Stepwise replacements in an 84-residue minibinder against trans-aconitate 2-methyltransferase

The target is trans-aconitate 2-methyltransferase, a bacterial enzyme, shown here in a form that may be one domain of the full protein.

Target sequence: MTWNPTHTLKFAGPRLQPGLDLITRLPDIEARRIVDLGCGTGALAAQLAERWPRATVTGLDRDRNALREARATHPDLEWAEGDIADWAPAEPVDLIFSNAALQWVEGHDALVPRLLSFLAPGGVLAVQMPRNHDAPSHVLMRALASEAPWAGRIPLRRPPVGTPAAYYDLLAPRTEALDIWETEYLHVLKGDNPVLHWVRGTALLPVMAALSGPELDAFIASYSARLAQAYPPQPDGSTLFPFRRLLLLARVGA

Starting binder sequence: GRRFSREELAKLYRLFIGALGVLQEKHNITLTPEEIQELYEEYIERVNEALEDGDVDIYDAIRILLKVLSRAFGDEEFLDAFNQ

Structure prediction before any mutation:
């Protein structure tokens, strides 16, 4: 097998960094019950358990294969299969942690207050989510999809992630302390038209599902031209691609 | 549950191969035919599970695809980049 996780991780270096950045900002609370909502294979849940060794750390995820790996790798932690939208704990929780998961769940106006209601006195909700739907790469794609001859044929959606101000309005009346910020991770891309290359396997997939043949080729050509204007190379030939993530820490009263 | 039409299966496969190709290039990894088959089977199984819970539109199928591939390559950013 040519797949080597150590070699692969040069592009995946940022993959845990936002979650680790969130963990470093967590207050020093006495946590006995911790839940990682959308825990994946458990890497960040394990970090939480290391920091709070007397806590019971539970990871929740819908992905049975990810949980199988989590159980094998971290057998001393608790793992539960479940949907974040339906989740409720048996007892109040001291820390609800969620990294790169809530962007998949609808209805944050109801979800976020409900998660706060599960916190024990003095408990903390900590969330990180990507927030790139307003980046030029995504805005230009939606704009082009709205033009002839493609108009009406490429249904592009926005994620259910709100603005920092929206989360302030939702959280501030219900919390004693609230910290909301964004981190912009700057990717340095190489090669010809590297932003196009970057989005082809991800954000561009709905376009590729809706279009084919010469029509897809025409869309890609037009989109490539707009990307080149929005992301011009630096003097050294590199293309800079910012990737924005929203982070929040909310603590309820004691 | 629901069975996929031939046309639907072909579309799912085209999306799978397209996204896999990008990830293999991004990570400089070449999966074996056996590994590719295992991932594709996992992808289809997850789509079938979702169909038992309700309708699966193209966005749901893409979301499932990206989750399967991002975990296989250890690349959360790949999944996060879809965030539309």
């Amino acid at each position: 097998m040519t797949w080597n996780p150590t070699h692969t991780l040069k592009f995946a270096g940022p993959r845990l960094q936002p979650g680790l950045d969130l963990i470093t900002r967590l207050p020093d609370i006495e946590a006995r019950r911790i839940v990682d909502l959308g825990c994946g294979t458990g890497a960040l849940a394990a970090q939480l358990a290391e920091r709070w060794p007397r806590a019971t750390v539970t990871g929740l995820d819908r992905d049975r294969n990810a949980l199988r790996e989590a159980r094998a790798t971290h057998p001393d932690l608790e793992w539960a299969e479940g949907d974040i939208a339906d989740w409720a704990p048996a007892e109040p929780v001291d820390l609800i942690f969620s990294n790169a998961a809530l962007q998949w769940v609808e209805g944050h106006d109801a979800l976020v207050p409900r998660l706060l209601s599960f916190l024990a006195p003095g408990g903390v909700l900590a969330v990180q989510m990507p927030r790139n739907h307003d980046a030029p790469s995504h805005v230009l794609m939606r704009a082009l999809a709205s033009e002839a001859p493609w108009a009406g044929r490429i249904p592009l959606r926005r994620p259910p992630v709100g603005t920092p101000a929206a989360y302030y309005d939702l959280l501030a009346p219900r919390t004693e302390a609230l910290d909301i910020w964004e981190t912009e991770y700057l990717h340095v891309l190489k090669g010809d038209n590297p932003v196009l290359h970057w989005v082809r396997g991800t954000a561009l997939l709905p376009v590729m599902a809706a279009l084919s043949g010469p029509e897809l080729d025409a869309f890609i050509a037009s989109y490539s031209a707009r990307l080149a204007q929005a992301y011009p190379p630096q003097p050294d030939g590199s293309t800079l691609f910012p990737f924005r993530r929203l982070l929040l820490l909310a603590r309820v009263g004691a | 549950g629901r069975r996929f039409s031939r046309e639907e299966l072909a579309k799912l496969y085209r999306l799978f191969i397209g996204a896999l190709g990008v990830l293999q290039e991004k990570h400089n990894i070449t999966l074996t035919p056996e590994e590719i088959q295992e991932l594709y089977e996992e992808y289809i199984e997850r789509v079938n599970e979702a169909l038992e819970d309700g309708d699966v539109d193209i966005y749901d199928a893409i979301r499932i695809l990206l989750k399967v591939l991002s975990r296989a390559f250890g690349d959360e950013e790949f999944l996060d980049a879809f965030n539309q």

Every structure, contact and effect on binding described here is the output of computation, and none has been checked at the bench.

Step 1 tests L79→Y, in the fourth and last helix of the binder. In the starting design, which is the first incumbent, L79 lies against W104 of the target. In this binder, L79→Y is predicted not to alter binding, and the incumbent stays as it was. The new tyrosine also rests on target W104, while small contacts appear elsewhere, among them binder L39 and A72 against target W3. A likely reason for the tie is that leucine and tyrosine both offer nonpolar surface to the tryptophan.

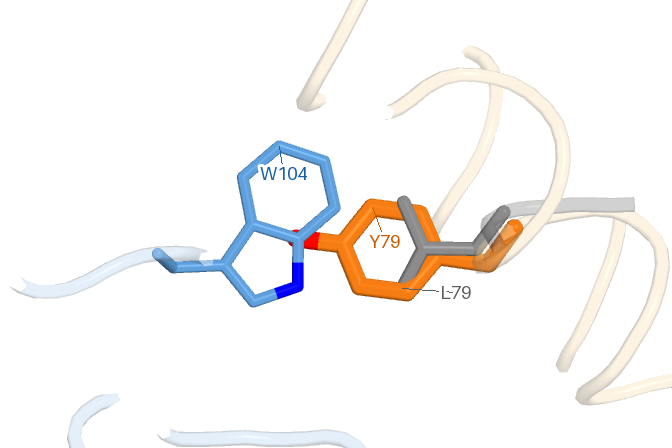
Close-up of L79→Y beside target W104, with the old side chain in gray, the new one in orange and the target's residue in blue. Only one of the repeated predictions is pictured each time, with dashes for its possible hydrogen bonds; the description keeps to bonds found in a majority of the models.

Step 2 tests E76→Q, near the start of the same helix. E76 is at the margin of the interface, only loosely near target R15 and L16. Scoring E76→Q suggests better binding to the target than the incumbent, as a prediction, and the replacement is carried forward. Q76 is no more engaged than its predecessor, with just a loose approach to target A100; elsewhere, binder H27 gains a contact with target A12. These contacts do not explain the gain. Losing a negative charge beside R15 would not obviously help, so the cause remains open.

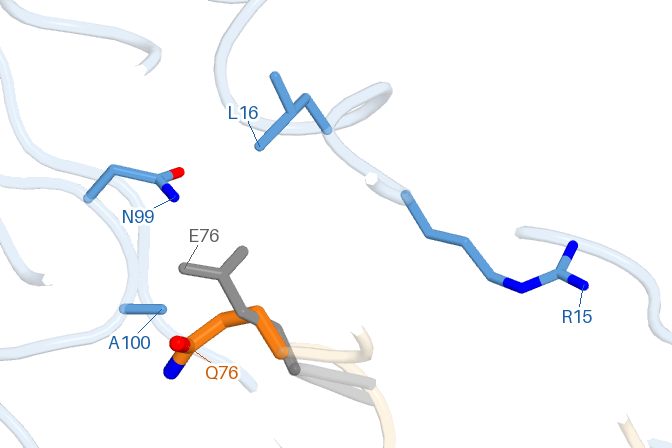
Close-up of E76→Q with target residues R15, L16, N99 and A100.

Step 3 tests G18→S/Q84→G. G18 is in the first helix and has no lasting contact with the target; Q84 is the binder's last residue and touches target H138. In terms of predicted binding, G18→S/Q84→G is an improvement over the incumbent, and both replacements are kept. The side chain of S18 now hydrogen-bonds to the backbone of target R200 and touches M208, while G84 forms backbone-to-backbone hydrogen bonds with target N132 and H133. A salt bridge between binder R46 and target D63 is lost. The added hydrogen bonds at both sites probably help, but the two replacements arrive together and their shares cannot be separated.

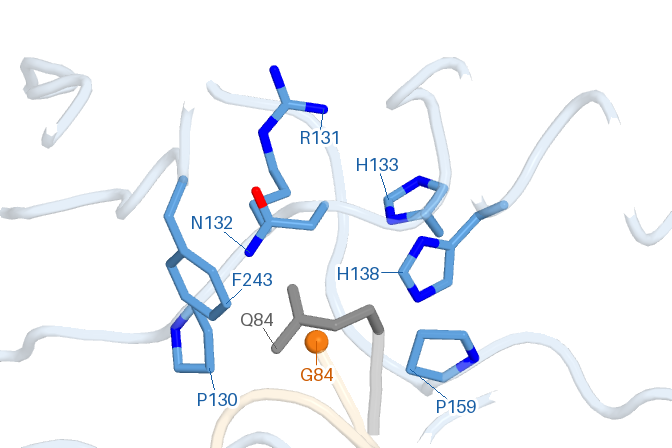
Close-up of Q84→G with target residues P130, R131, N132, H133, H138, P159 and F243.

Step 4 tests E77→D/D80→N, two neighbors in the fourth helix. E77 hydrogen-bonds to target H187. D80 forms a salt bridge with target R245 and also touches P130 and F243. Predicted binding after E77→D/D80→N is weaker than the incumbent's, and neither replacement is kept. D77 retains the bond to H187 and takes over the salt bridge to R245, while N80 keeps contact only with P130 and R245. Farther away, binder L15 loses A209, S18 loses M208 and G84 loses its bond to N132. Asparagine has no charge to offer R245, which may contribute, though the pair cannot be split.

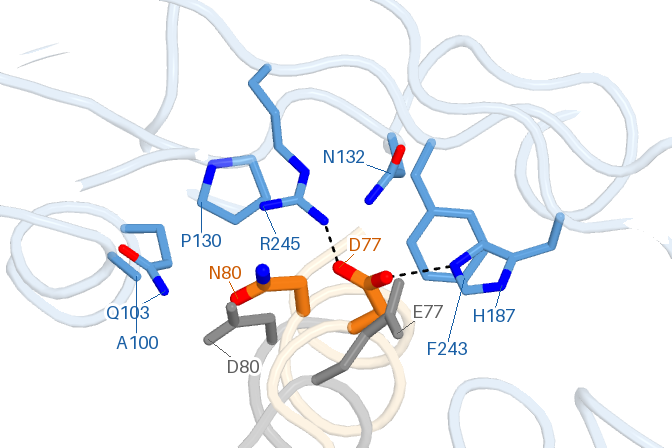
Close-up of E77→D/D80→N with target residues A100, Q103, P130, N132, H187, F243 and R245.

Step 5 tests L79→I/N83→G, at the end of the fourth helix and in the tail that follows. L79 lies against target W104. N83 touches the same tryptophan, and its side chain hydrogen-bonds to the backbone of target Q103. Curator note — with L79→I/N83→G in place, the binder is predicted to bind the target about the same as the incumbent, which is therefore unchanged. I79 still covers W104, but G83 has no side chain with which to make the bond to Q103 and is only loosely near the target. At D63, binder R46 replaces binder R71 as the salt-bridge partner. The bond from N83 may thus be worth little overall, unless the partner replacement hides its loss.

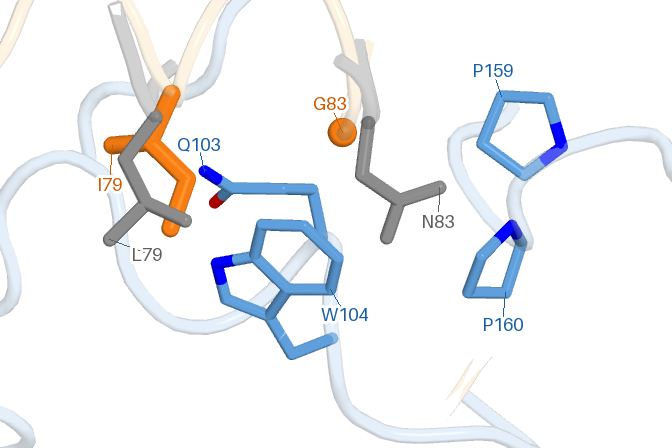
Close-up of L79→I/N83→G with target residues Q103, W104, P159 and P160.

Step 6 tests F73→Y/Q76→Y. F73, late in the third helix, touches target L9; Q76 is loosely near target R15. In this binder, F73→Y/Q76→Y is predicted to reduce binding relative to the incumbent, and both replacements are dropped. Y73 still meets L9, whereas Y76 finds no lasting partner on the target. Binder R71 loses its salt bridge with D63 as binder R46 gains one. A large aromatic ring at position 76 with nothing to rest on could be a cost, but the pairing leaves this uncertain.

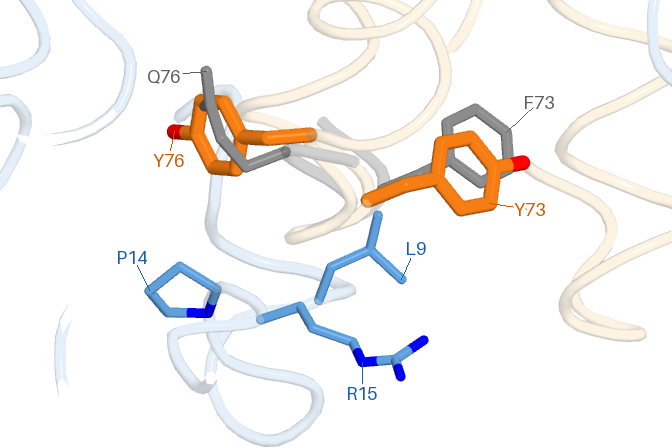
Close-up of F73→Y/Q76→Y with target residues L9, P14 and R15.

Step 7 tests E42→L/L66→Y. E42, in the second helix, has no lasting contact with the target; L66, in the third, rests on target L205. Scoring E42→L/L66→Y suggests much poorer predicted binding to the target than the incumbent's, and neither replacement is kept. L42 remains without a target contact. Y66 keeps L205 and adds T202, including a side-chain hydrogen bond to its backbone, and binder K26 and F78 both reach W198. On contacts alone this looks like a gain, so the contacts do not explain the large loss. The greater bulk of tyrosine is one possible cause, and E42→L may also matter.

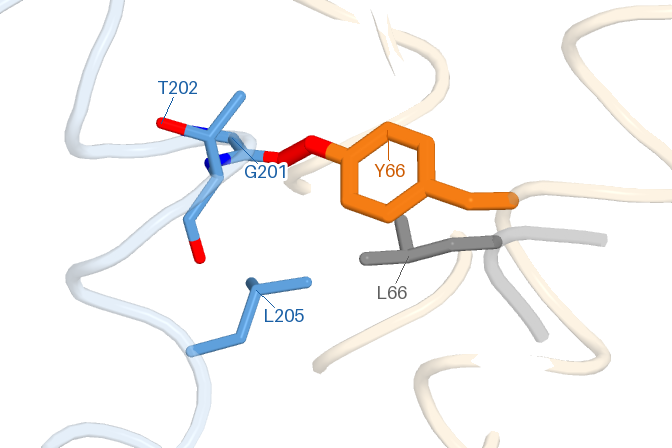
Close-up of L66→Y with target residues G201, T202 and L205.

Step 8 tests I62→V/R63→N, adjacent in the third helix. I62 rests on target L205 and P206. R63 lies against target W104, with the like charge of target R62 nearby. In terms of predicted binding, I62→V/R63→N is a step backward from the incumbent, which stands. V62 keeps L205 but loses P206, and N63 still touches W104. Binder R71 also loses its salt bridge with D63, despite new contacts from binder K26 and F78 to W198 and from F82 to A203. The smaller valine covers less nonpolar surface, a plausible part of the loss, though R63→N cannot be excluded.

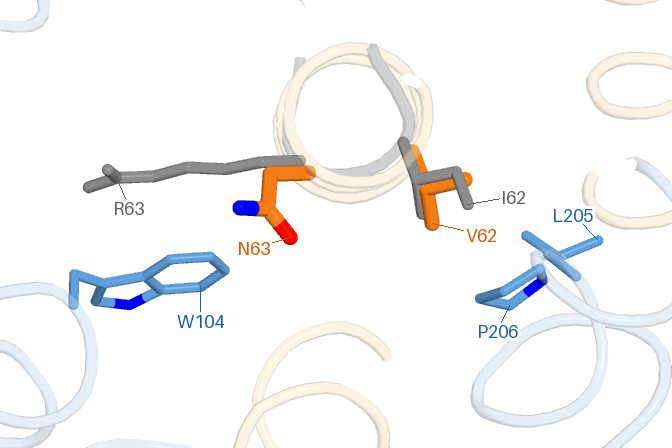
Close-up of I62→V/R63→N with target residues W104, L205 and P206.

Step 9 tests E25→L, in the first helix. E25 touches target H197 and hydrogen-bonds to it. Predicted binding after E25→L is about the same as the incumbent's, and E25 remains. L25 has no lasting contact with the target. Meanwhile, the salt bridge of binder R71 moves from D63 to E69, and binder E77 gains a contact with F243. The polar link to H197 therefore appears to add little net benefit, or to be offset by these shifts.

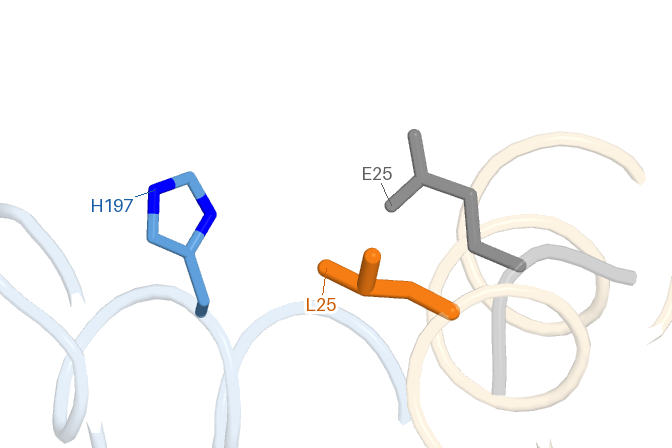
Close-up of E25→L with target residue H197.

Step 10 tests R46→Q, in the second helix. R46 touches target N65 and hydrogen-bonds to it. Curator note — with R46→Q in place, the binder is predicted to bind the target about as well as the incumbent, which keeps R46. Q46 is only loosely near target D63 and N65, and binder E77 gains a contact with W198. A positive charge at position 46 seems dispensable, perhaps because binder R71 already pairs with D63.

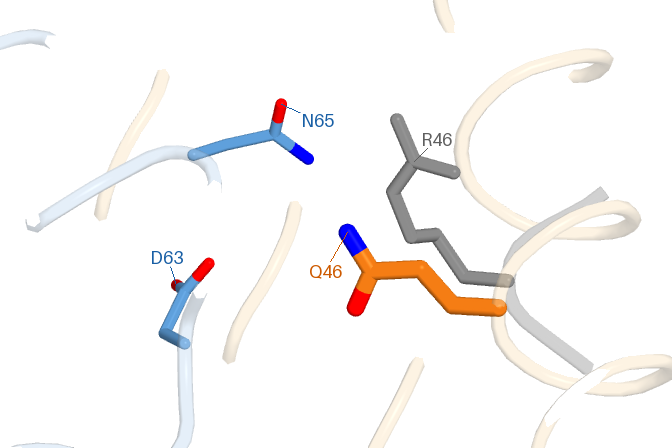
Close-up of R46→Q with target residues D63 and N65.

Step 11 tests L15→R, in the first helix, where L15 is set against target L205, M208 and A209. In this binder, L15→R is predicted to reduce binding relative to the incumbent, and L15 stays. The new arginine keeps L205 and A209 but loses M208. Binder K11 also loses A209, V22 loses R200 and L39 loses W3, while binder K67 gains a salt bridge with D63. A charged side chain is probably a poor match for this nonpolar patch.

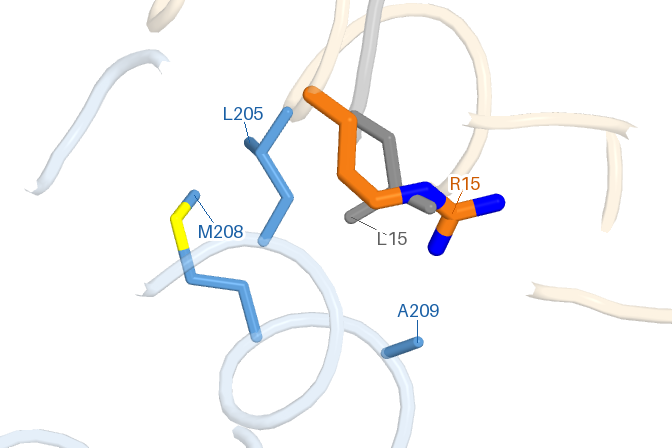
Close-up of L15→R with target residues L205, M208 and A209.

Step 12 tests R46→E/F78→V. R46 again touches and hydrogen-bonds to target N65, while F78, in the fourth helix, lies over target G201 and T202. Scoring R46→E/F78→V suggests better predicted binding to the target than the incumbent's, and both replacements are carried forward. E46 retains a hydrogen bond to N65, although its charge is close to the like charge of target D63. V78 keeps T202 and exchanges G201 for W198. The smaller, still nonpolar valine may suit this surface better, but the two effects are not isolated.

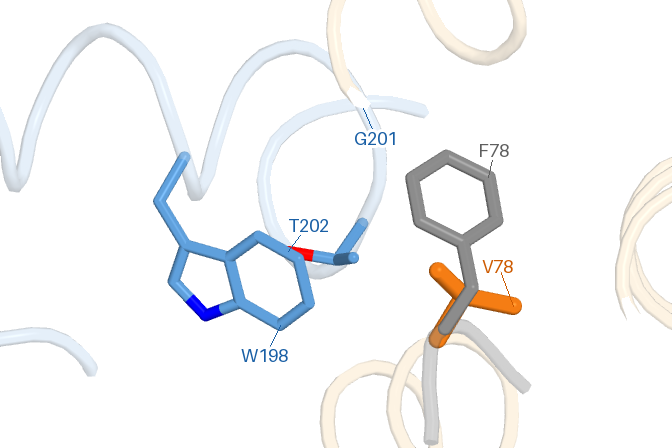
Close-up of F78→V with target residues W198, G201 and T202.

Step 13 tests L31→I/R71→E. L31, in a loop, rests on target W3. R71, in the third helix, forms a salt bridge with target D63 and touches T41, N65 and A66. In terms of predicted binding, L31→I/R71→E is a large step backward from the incumbent, and neither replacement is kept. The modelled pose shifts: I31 loses W3, E71 keeps only N65, and binder K11 gives up A209 as binder R14 takes it. Repulsion between E71 and the acidic D63 is a likely contributor, though L31→I is not ruled out.

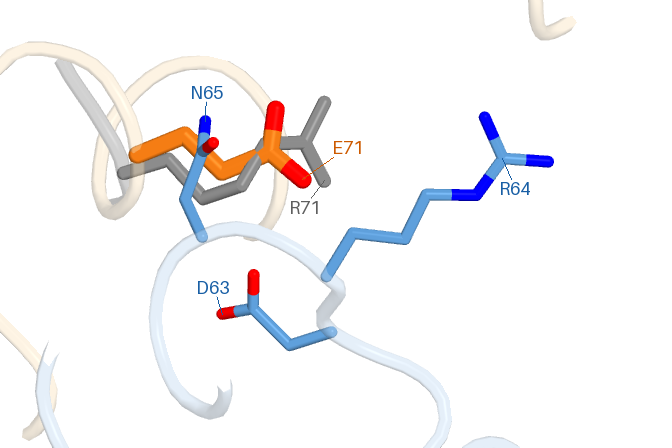
Close-up of R71→E with target residues D63, R64 and N65, the old binder being laid onto the new pose.

Step 14 tests K67→M/N83→A. K67, in the third helix, is loosely near target D63; N83 touches target W104 and P159 and hydrogen-bonds through its side chain to the backbone of Q103. Predicted binding after K67→M/N83→A is about the same as before, and the incumbent stands. M67 touches D63, and A83 keeps contact with Q103 and W104 without the hydrogen bond. The retained contacts may be enough to compensate.

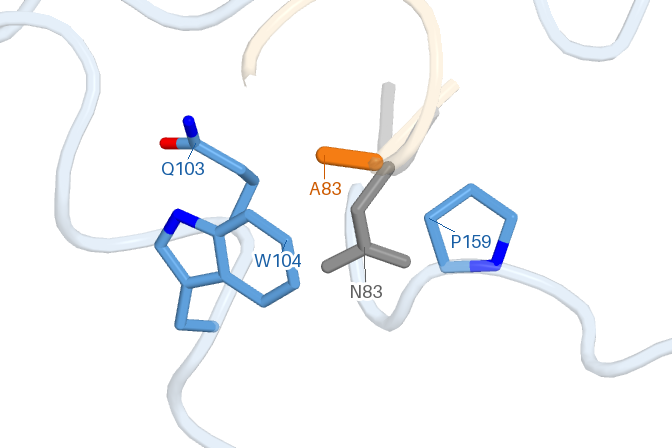
Close-up of N83→A with target residues Q103, W104 and P159.

Step 15 tests K11→T, in the first helix. K11 touches target A209, and its side chain hydrogen-bonds to the backbone there. Curator note — with K11→T in place, the binder is predicted to bind the target about the same, and the incumbent keeps its lysine. T11 still touches A209 but lacks the hydrogen bond, which therefore seems to carry little weight.

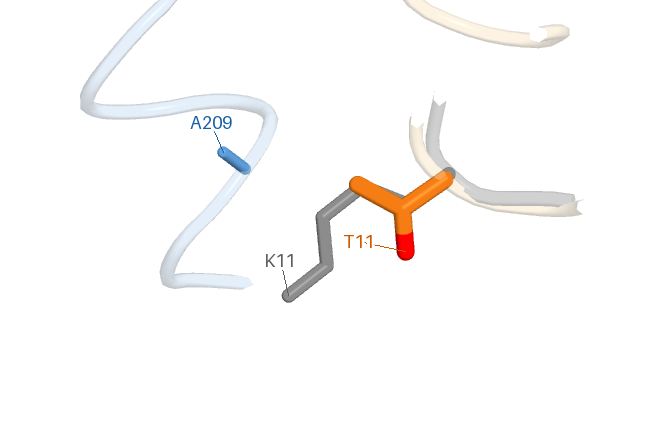
Close-up of K11→T with target residue A209.

Step 16 tests I29→V/R71→S. I29, in a loop, is loosely near target F11 and A12; R71 has the salt bridge to target D63 and the contacts with T41, N65 and A66. In this binder, I29→V/R71→S is predicted not to alter binding, and the incumbent is retained. V29 has no lasting contact, and S71 is only loosely near L9. Binder K67, however, now forms a salt bridge with D63, which may make up for the lost arginine.

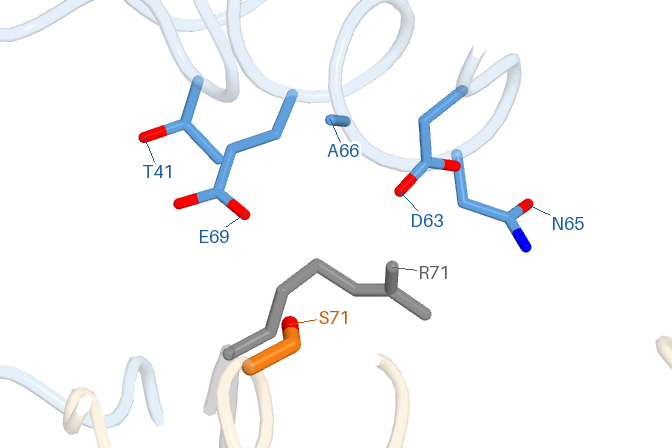
Close-up of R71→S with target residues T41, D63, N65, A66 and E69.

The best design overall is the incumbent set at step 12, which carries G18→S, R46→E, E76→Q, F78→V and Q84→G. It is predicted to bind far better than the starting design, with a confidently modelled interface.

Final binder sequence: GRRFSREELAKLYRLFISALGVLQEKHNITLTPEEIQELYEEYIEEVNEALEDGDVDIYDAIRILLKVLSRAFGDQEVLDAFNG

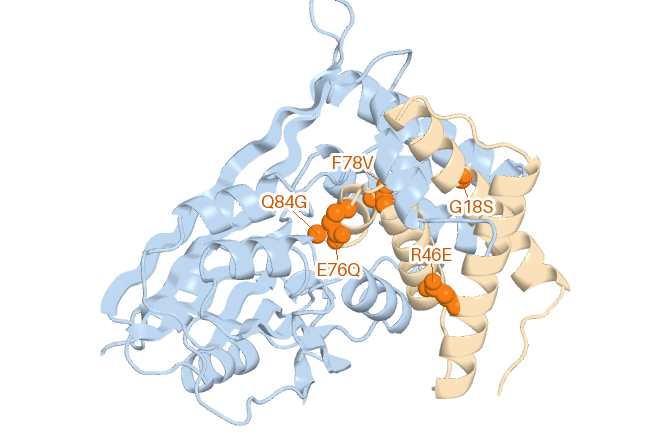
The whole final complex, with the target in pale blue, the binder in pale orange and the side chains that differ from the start as orange spheres.

Taken together, the predictions favor a binder that sets nonpolar side chains against the target's L205, P206, M208 and A209. Binder positions 15, 62 and 66 do this with leucine, isoleucine and leucine. Arginine at 15 is disfavored on its own evidence; valine at 62 and tyrosine at 66 appear only in losing pairs, so the case against them is weaker. Target W104 wants nonpolar cover from position 79, where leucine, tyrosine and isoleucine all seem acceptable, and valine at 78 is a reasonable choice beside W198 and T202.

Charge matters most clearly around target D63 and R245. A basic residue near D63, from position 71 or 67, is favored, and an acid at 71 is best avoided, although serine there is tolerated when K67 takes over. Near R245, the predictions favor keeping E77 and D80 together. Position 46 is more permissive: glutamine is neutral, and glutamate belongs to a winning pair despite its proximity to D63.

At the edges, glutamine is preferred to glutamate at 76, while tyrosine there is doubtful. Serine at 18 and glycine at 84, tested only together, add hydrogen bonds to the target's backbone. Positions 11, 25 and 83 tolerate the loss of a polar contact, which makes them weak places to seek affinity.